The site on this target, an HD domain-containing protein from Actinomycetes, posed a mixed chemical problem. Small and nonpolar side chains lay among glutamates and arginines, so an 88-residue minibinder had to cover a greasy surface while accommodating charges of both signs.

Target sequence: MDASNLQIADEIEVSTDLVRAALDHAFRELGGDTTGHDLDHVLRVFRMARKLANDEGADLQTVELIAALHDVKDFKFTGDEMSGAREARRWLLDQGADPELAELVAANVAGISFKGAGTRTLPLTLEGKCVQDADRLDALGAIGIARCFTYGGSKGRVIHDPSVPVEHHETTTQYLSHQGTSINHFYEKLLLLKDRLNTGSAVKIAEGRHEFMKAYLERFNAEWESFA

Starting binder: MKLKDFSEEELDFAFKIYFLLIRYLKELKKGDPSKFKFTEEDKKNHSEEEQKDFIEELKIYNKIKDPDEEFDFVIDYLIKVLKKRREK

Predicted complex (target, then binder):
Amino acid sequence: MDASNLQIADEIEVSTDLVRAALDHAFRELGGDTTGHDLDHVLRVFRMARKLANDEGADLQTVELIAALHDVKDFKFTGDEMSGAREARRWLLDQGADPELAELVAANVAGISFKGAGTRTLPLTLEGKCVQDADRLDALGAIGIARCFTYGGSKGRVIHDPSVPVEHHETTTQYLSHQGTSINHFYEKLLLLKDRLNTGSAVKIAEGRHEFMKAYLERFNAEWESFA
Amino acid sequence: MKLKDFSEEELDFAFKIYFLLIRYLKELKKGDPSKFKFTEEDKKNHSEEEQKDFIEELKIYNKIKDPDEEFDFVIDYLIKVLKKRREK
């Protein structure tokens, strides 16, 4: 184990030794040179998911395991929507976890990964809902803004181009969105996330983050037009 | 054919089957599948043939020792059920 990853895992509050091991596993799998900052995302989601679990009365250990493992071998890295669930399940069974816990974590990891187009969400338990909400919350607010531009830059997107229309991508064939802008991503996805949250506890947190993003965009537009 | 090739509605149904597996494991711990009881809600979601097939698939599932083969079996079963529903 990388010493820096181990120290980070040791500083995070966890409910059980199994959860500690799950974080260590995730840090090893995600701690590559090009993805070092992804560990911070995992930690923010983990902490937020714990908070939501407590507020919602979800099973804390289950929430923690889903949060720790949900990004390991994820679809966006493998092209296989079941790879994250497979890895989480196999790892938990190898650790001696009860089969029903391993399957429950796997089902929620798979459900989080299967984000279909349209308004329907795939079925999640309360624990999976807490993690999905925590993950969505990390795309909102001040950090969400920073993440939006960092990602856009990595994909060669311009910051803003008013001539590029906002598009709502419902299929993979809309993949042509390489022409999209970072500002358009706010309207295409980020400003819609508040209305897609599962838990009342997450909605309350999202209200402030959502309003912060709206204020940011208002100021951005004013500066873009040289009014401010 | 892979799970990603099915509609959101079809995947929603597949997850209902997967949650049946989870409840079986929680209640019976890989014990005799014939003792698994379907709730009234399950009976609304799953035909008598599907209920019978689920029990038989659990008997096969219980014999698989390799976790990756076990997961492959579950995925293949979900796909099989979805394909069969498309034919009705």
């Amino acid at each position: 184990m990388d010493a820096s990853n181990l120290q980070i895992a040791d500083e995070i509050e966890v409910s059980t030794d199994l959860v500690r091991a799950a974080l260590d596993h995730a840090f090893r799998e995600l701690g590559g040179d090009t993805t070092g900052h992804d560990l911070d995302h995992v930690l923010r989601v983990f902490r937020m998911a714990r908070k939501l679990a407590n507020d919602e009365g979800a099973d804390l250990q289950t929430v923690e395991l889903i949060a720790a493992l949900h990004d390991v071998k994820d679809f966006k890295f493998t092209g296989d929507e079941m790879s994250g669930a497979r890895e989480a399940r196999r790892w938990l069974l190898d650790q001696g976890a009860d089969p029903e816990l391993a399957e429950l974590v796997a089902a929620n990891v798979a459900g989080i990964s299967f984000k279909g187009a349209g308004t329907r969400t795939l079925p999640l338990t309360l624990e999976g809902k807490c993690v999905q909400d925590a993950d969505r919350l990390d795309a909102l607010g001040a950090i969400g803004i920073a993440r939006c531009f960092t990602y856009g830059g990595s994909k060669g997107r311009v910051i803003h181009d008013p001539s590029v229309p906002v598009e709502h991508h419902e299929t993979t064939t809309q993949y042509l969105s390489h022409q999209g802008t970072s500002i358009n991503h706010f309207y295409e996805k980020l400003l819609l996330l508040k209305d897609r949250l599962n838990t009342g506890s997450a909605v309350k947190i999202a209200e402030g983050r959502h309003e912060f993003m709206k204020a940011y965009l208002e100021r951005f537009n004013a500066e873009w037009e040289s009014f401010a | 054919m892979k799970l990603k090739d099915f509609s959101e509605e079809e995947l929603d149904f597949a997850f209902k089957i997967y949650f049946l597996l989870i409840r079986y494991l929680k209640e019976l711990k890989k014990g005799d599948p014939s003792k698994f009881k379907f709730t009234e809600e399950d009976k609304k979601n799953h035909s008598e043939e599907e209920q019978k097939d689920f029990i038989e698939e659990l008997k096969i599932y219980n014999k698989i020792k390799d976790p990756d083969e076990e997961f492959d079996f579950v995925i293949d079963y979900l796909i099989k059920v979805l394909k069969k529903r498309r034919e009705k």

Binder helix 1 lay along the target from P99 to T125, while binder helix 4 faced the target stretch from M82 to R90. All structures and binding effects described here came from calculation rather than experiment. Each mutant was built on the baseline, the best binder so far, and its mutations were discarded unless it was predicted to bind better.

## Mutant 1

With I22→R in place, the binder was predicted to fall far short of the baseline. I22, in helix 1, had packed against target E103 and L104. Arginine kept only L104 and formed no salt bridge, while binder K29 and Y61 lost their links to target E100 and E103. The long, charged side chain probably fitted poorly here.

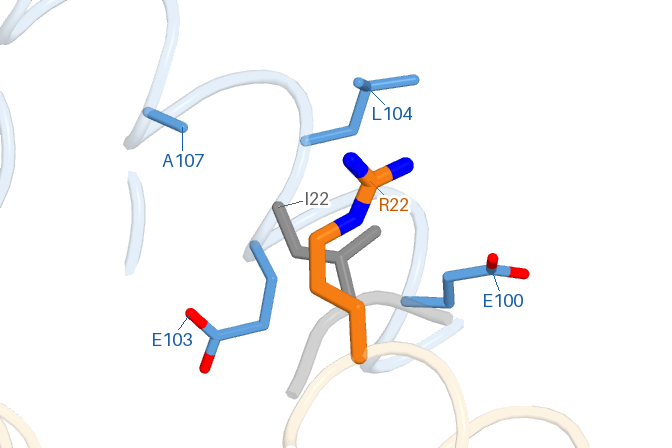
I22→R near target E100, E103, L104 and A107, with the old side chain gray, the new one orange and target residues blue. Here and below, any dashes link polar atoms that lie close in one sampled model; some don't hold up in repeat predictions, and the text doesn't count them.

## Mutant 2

D12→E/F15→G/I22→F, all in helix 1, sharply reduced predicted affinity. E12 touched target P123 instead of pairing with R120, and F22 leaned toward target E100 rather than E103. Glycine removed the ring that had covered target G111 and P123. Lost packing was a plausible cause, but the three effects could not be separated.

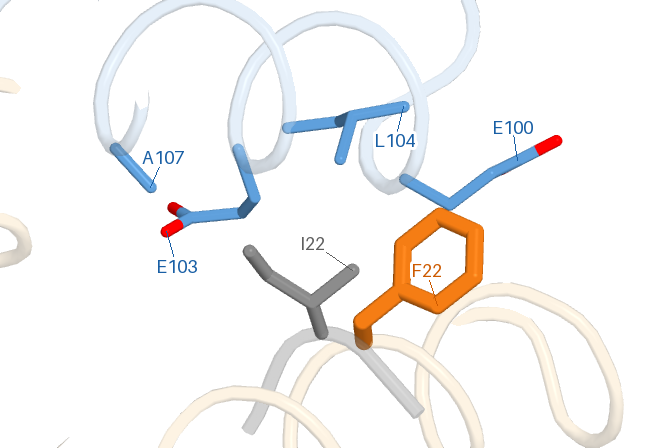
I22→F near target E100, E103, L104 and A107.

## Mutant 3

The Y18→W/F19→Y/F71→M mutant was expected to associate much less readily than the baseline. No reliable binding geometry emerged. Binder Y18 had hydrogen-bonded to target E103, F19 had covered target A107 and T125, and F71 had rested on target M82, R86 and R89. Altering any of these aromatic residues might have been responsible.

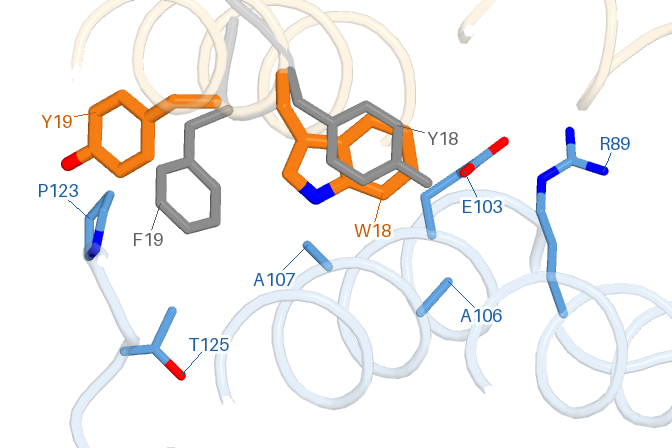
Y18→W/F19→Y overlaid on the baseline pose, near target R89, E103, A106, A107, P123 and T125.

## Mutant 4

Carrying E70→D in helix 4, the binder greatly underperformed the baseline in the model. Aspartate kept the salt bridge to target R89 and no longer sat near the like charge of target E103. Farther away, binder L25 and K29 lost contact with target P99 and E100, respectively. The local contacts did not explain the penalty.

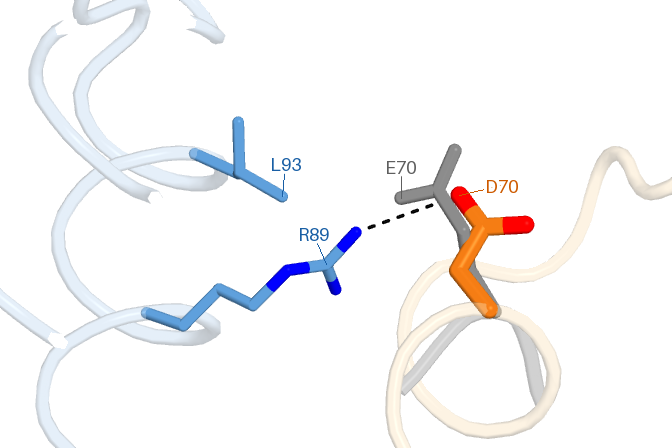
E70→D near target R89 and L93.

## Mutant 5

E8→S/F15→L/E70→D caused a large drop in computed affinity. The binder's position on the target became uncertain. Binder E8 had only grazed the target loop around R120, whereas F15 had packed on target G111 and P123. Leucine offered less surface than the ring, but E70→D had already been costly alone.

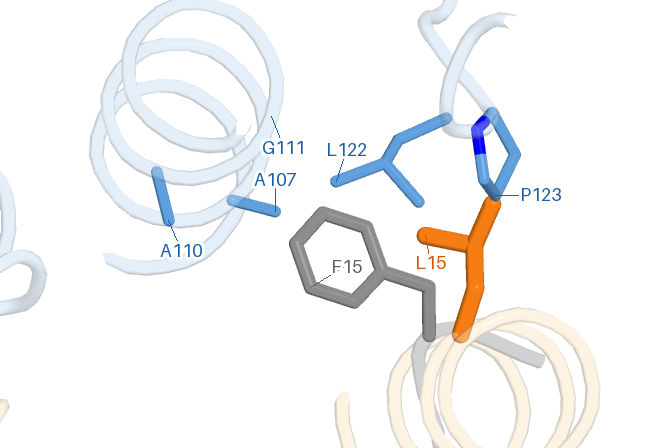
F15→L overlaid on the baseline pose, near target A107, A110, G111, L122 and P123.

## Mutant 6

The L25→W mutant was predicted to bind far less readily than the baseline. L25, late in helix 1, had lain against target P99, E100 and E103. With tryptophan there, the model found no convincing placement, suggesting that the rigid double ring was too bulky.

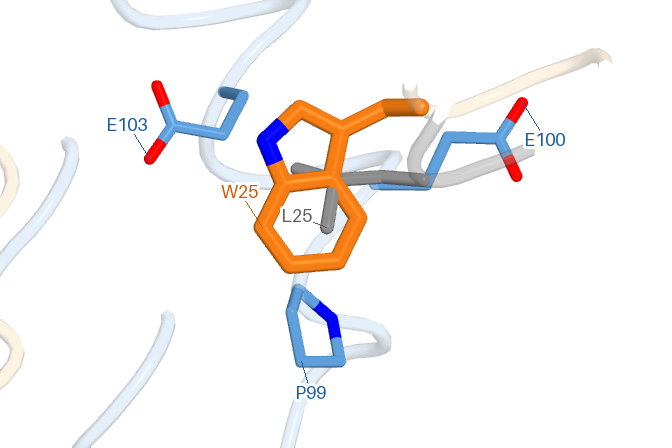
L25→W near target P99, E100 and E103.

## Mutant 7

With L25→Y, the binder appeared weaker than the baseline in the model, though less severely than with tryptophan. Tyrosine retained target E100 and E103 but lost P99, and binder Y18 and Y61 both lost their hydrogen bonds to E103. The ring probably disturbed this network, and new contacts from binder E8 and F15 did not compensate.

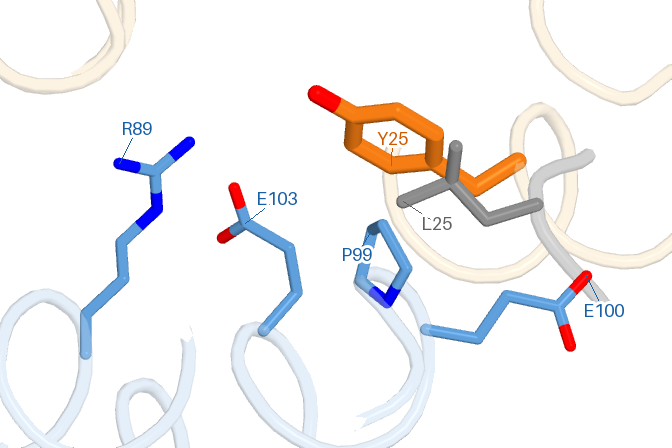
L25→Y near target R89, P99, E100 and E103.

## Mutant 8

D12→P strongly lowered predicted affinity. It left no dependable model of the complex. Proline removed the carboxylate that had paired with target R120. Lacking a backbone amide hydrogen, it may also have distorted helix 1.

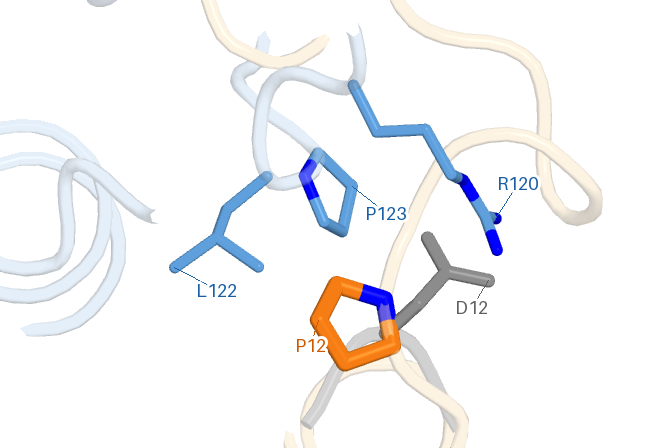
D12→P overlaid on the baseline pose, near target R120, L122 and P123.

## Mutant 9

The E9→D/L25→M/F71→Y mutant was computed to associate much more weakly than the baseline. Its placement was unresolved. Binder E9 had scarcely reached target R120, so suspicion fell more on the packing positions: a flexible methionine by target P99 and an added hydroxyl by target M82. Neither was tested alone.

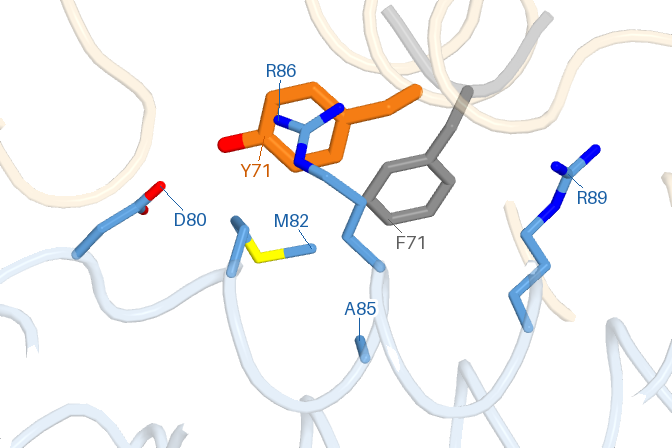
F71→Y overlaid on the baseline pose, near target D80, M82, A85, R86 and R89.

## Mutant 10

With L3→K/F19→Y/F71→D, the binder was predicted to lag far behind the baseline. No trustworthy complex formed in the model. Binder L3, in the N-terminal loop, and F71 had both packed on target M82, and both became charged. F19 gained a hydroxyl near target A107. Together, these probably made nonpolar contacts too polar.

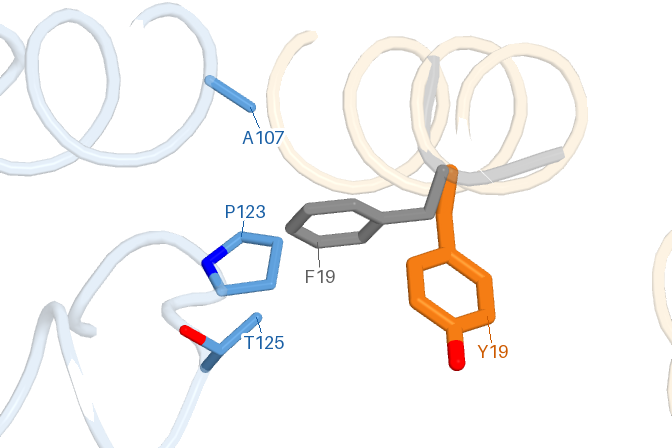
F19→Y overlaid on the baseline pose, near target A107, P123 and T125.

## Mutant 11

F19→L/K29→R/E70→F greatly diminished expected affinity. The binding mode was left undefined. The mutations removed the ring over target A107 and T125, reshaped the partner of target E100, and took away a polar partner of target R89. Their shares of the loss remained unknown.

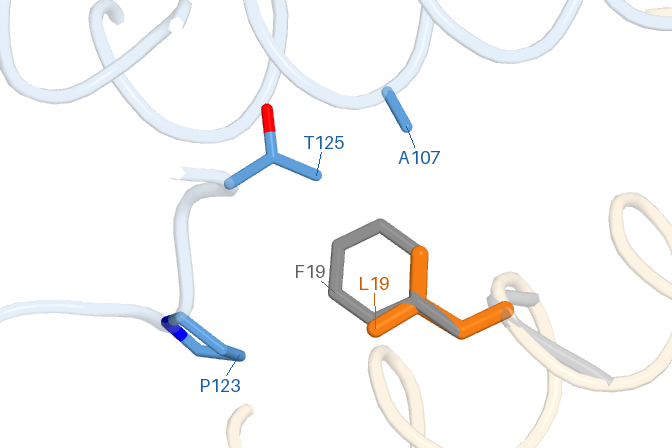
F19→L overlaid on the baseline pose, near target A107, P123 and T125.

## Mutant 12

The F71→R mutant was modelled as associating far less readily than the baseline. It had no well-defined pose. In helix 4, phenylalanine had lain against target M82, R86 and R89. Arginine probably both sacrificed that packing and brought a positive charge between two others.

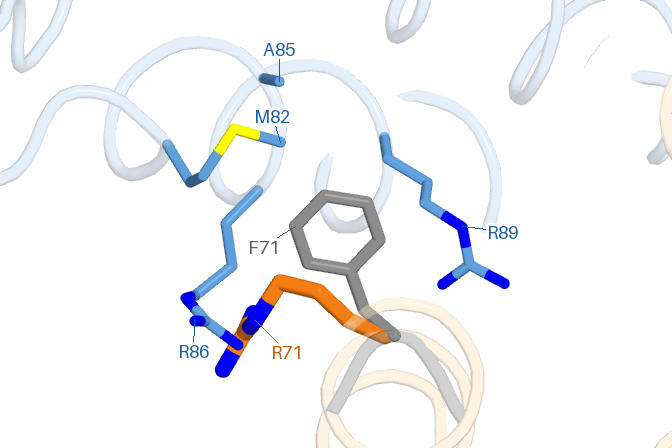
F71→R overlaid on the baseline pose, near target M82, A85, R86 and R89.

## Mutant 13

Bearing I22→Y/F71→E/D72→E, the binder fell well below the baseline in predicted binding. It could not be placed reliably. Tyrosine added bulk by target L104, and E72 lengthened the partner of target R86. E71 suited the target's arginines in charge but lacked the ring. No single cause could be assigned.

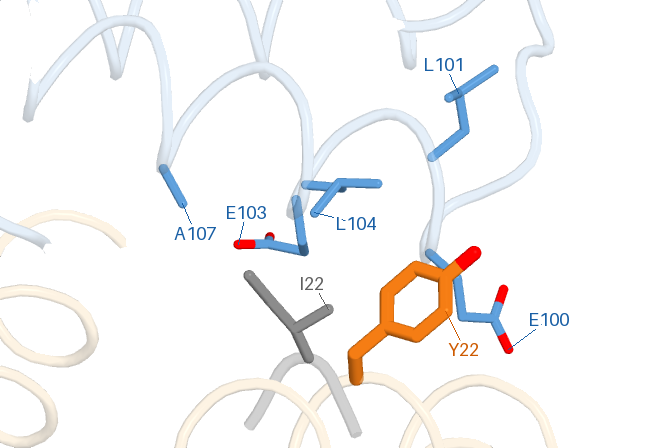
I22→Y near target E100, L101, E103, L104 and A107.

## Mutant 14

I22→V enhanced predicted affinity. Valine, one carbon smaller, still packed on target E103 and L104. Binder F15 now reached target F114, L21 reached E103, and Y61 hydrogen-bonded to R89. The smaller side chain probably let helix 1 settle closer, consistent with the losses in every mutant with a larger residue here. This became the baseline.

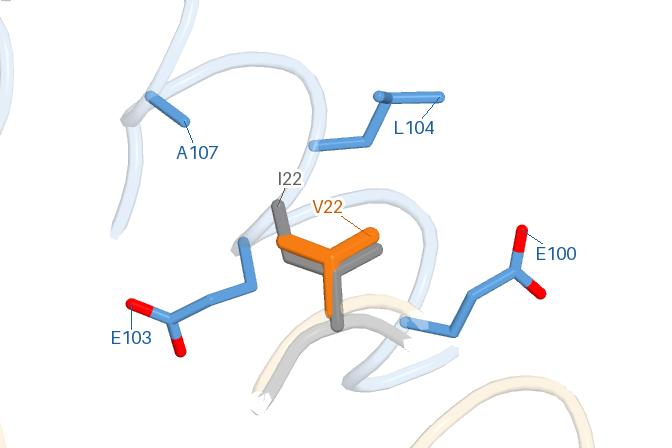
I22→V near target E100, E103, L104 and A107.

## Mutant 15

The F15→Y mutant was predicted to associate much less readily than the new baseline. Phenylalanine had packed against target A110, G111, F114, L122 and P123. Tyrosine hydrogen-bonded to the target backbone at A107 and G111 but stopped packing on A110, G111 and F114. The new bonds apparently could not repay the lost packing and the cost of stripping water from a hydroxyl.

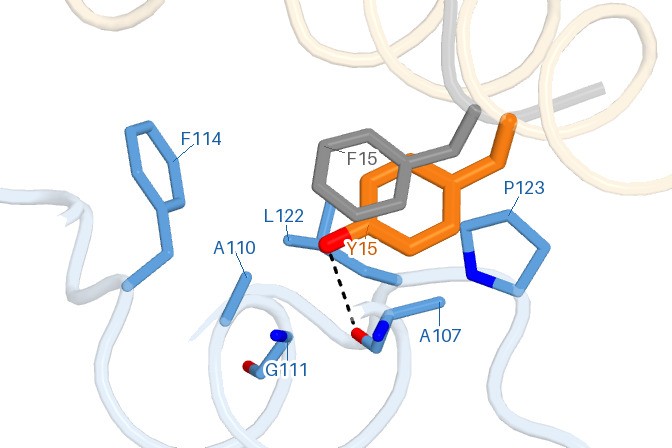
F15→Y near target A107, A110, G111, F114, L122 and P123.

## Mutant 16

With S7→N/E8→D/E70→Q, the binder was computed to outbind the baseline. Position 7 made no lasting target contact either way. Binder D8 exchanged a hydrogen bond to the target's A117 backbone for a salt bridge with R120. Q70 kept glutamate's length and its packing on target R89, with a hydrogen bond replacing the salt bridge. Binder D68 also gained a salt bridge to target R86, and K30 reached P99. No one mutation could be credited, and all three entered the baseline.

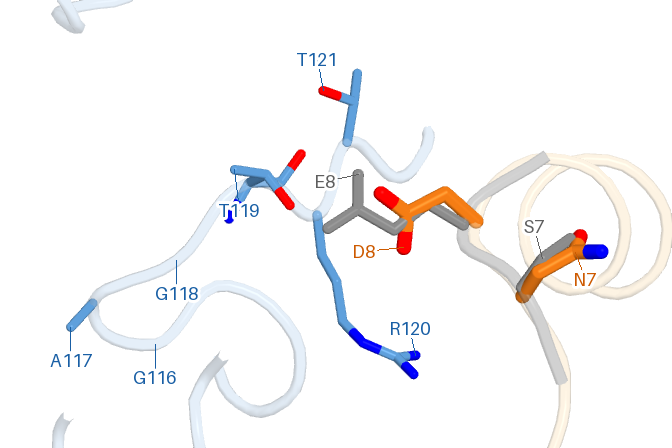
E8→D/S7→N near target G116, A117, G118, T119, R120 and T121.

## Mutant 17

F6→Y/K16→M/D68→E left predicted affinity about unchanged. Binder Y6 and M16, previously without stable contacts, only brushed target T171 and P123. E68 kept the salt bridge to target R86 but lost R90 and approached the like-charged target D74. Binder F19 gained packing while L25 and K30 lost some, so the effects may have cancelled. The baseline was retained.

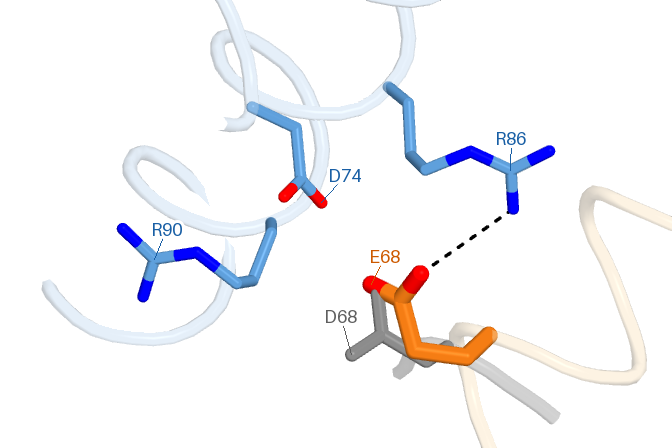
D68→E near target D74, R86 and R90.

## What the predictions favored

The best design was mutant 16, carrying S7→N/E8→D/I22→V/E70→Q. It had a confidently modelled interface and was predicted to bind far better than the starting binder.

Final binder: MKLKDFNDEELDFAFKIYFLLVRYLKELKKGDPSKFKFTEEDKKNHSEEEQKDFIEELKIYNKIKDPDEQFDFVIDYLIKVLKKRREK

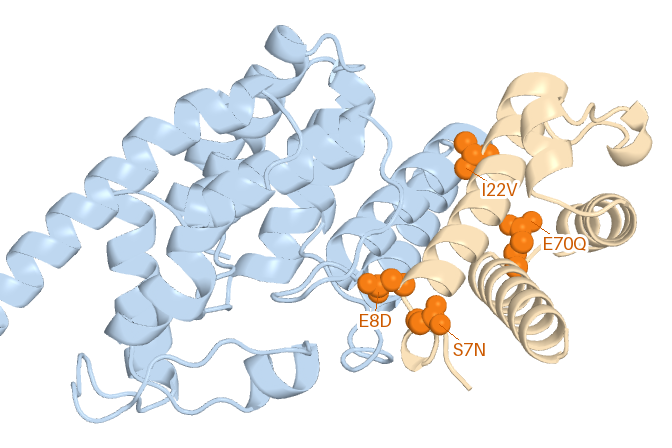
The final complex, with the target pale blue, the binder pale orange and side chains differing from the start as orange spheres.

The predictions favored a close nonpolar fit along binder helix 1: phenylalanine at 15 against target A110, G111 and F114, a small branched residue at 22 by L104, and leucine at 25 by P99. On helix 4, they favored phenylalanine at 71 against target M82 and the neighboring arginines. Binder Y18 and F19 covered target A107, although neither was varied alone.

Polar partners surrounded this core in the best model. Binder D8 paired with target R120, D68 and D72 with R86, D68 also with R90, and K29 with E100. Binder Y18 and Y61 hydrogen-bonded to target E103, and Q70 to R89.

The predictions argued against bulk at binder positions 22 and 25, a hydroxyl at 15, arginine in place of F71, proline at 12, and shortening E70 to aspartate. On this surface, an extra hydrogen bond was not expected to make up for lost packing.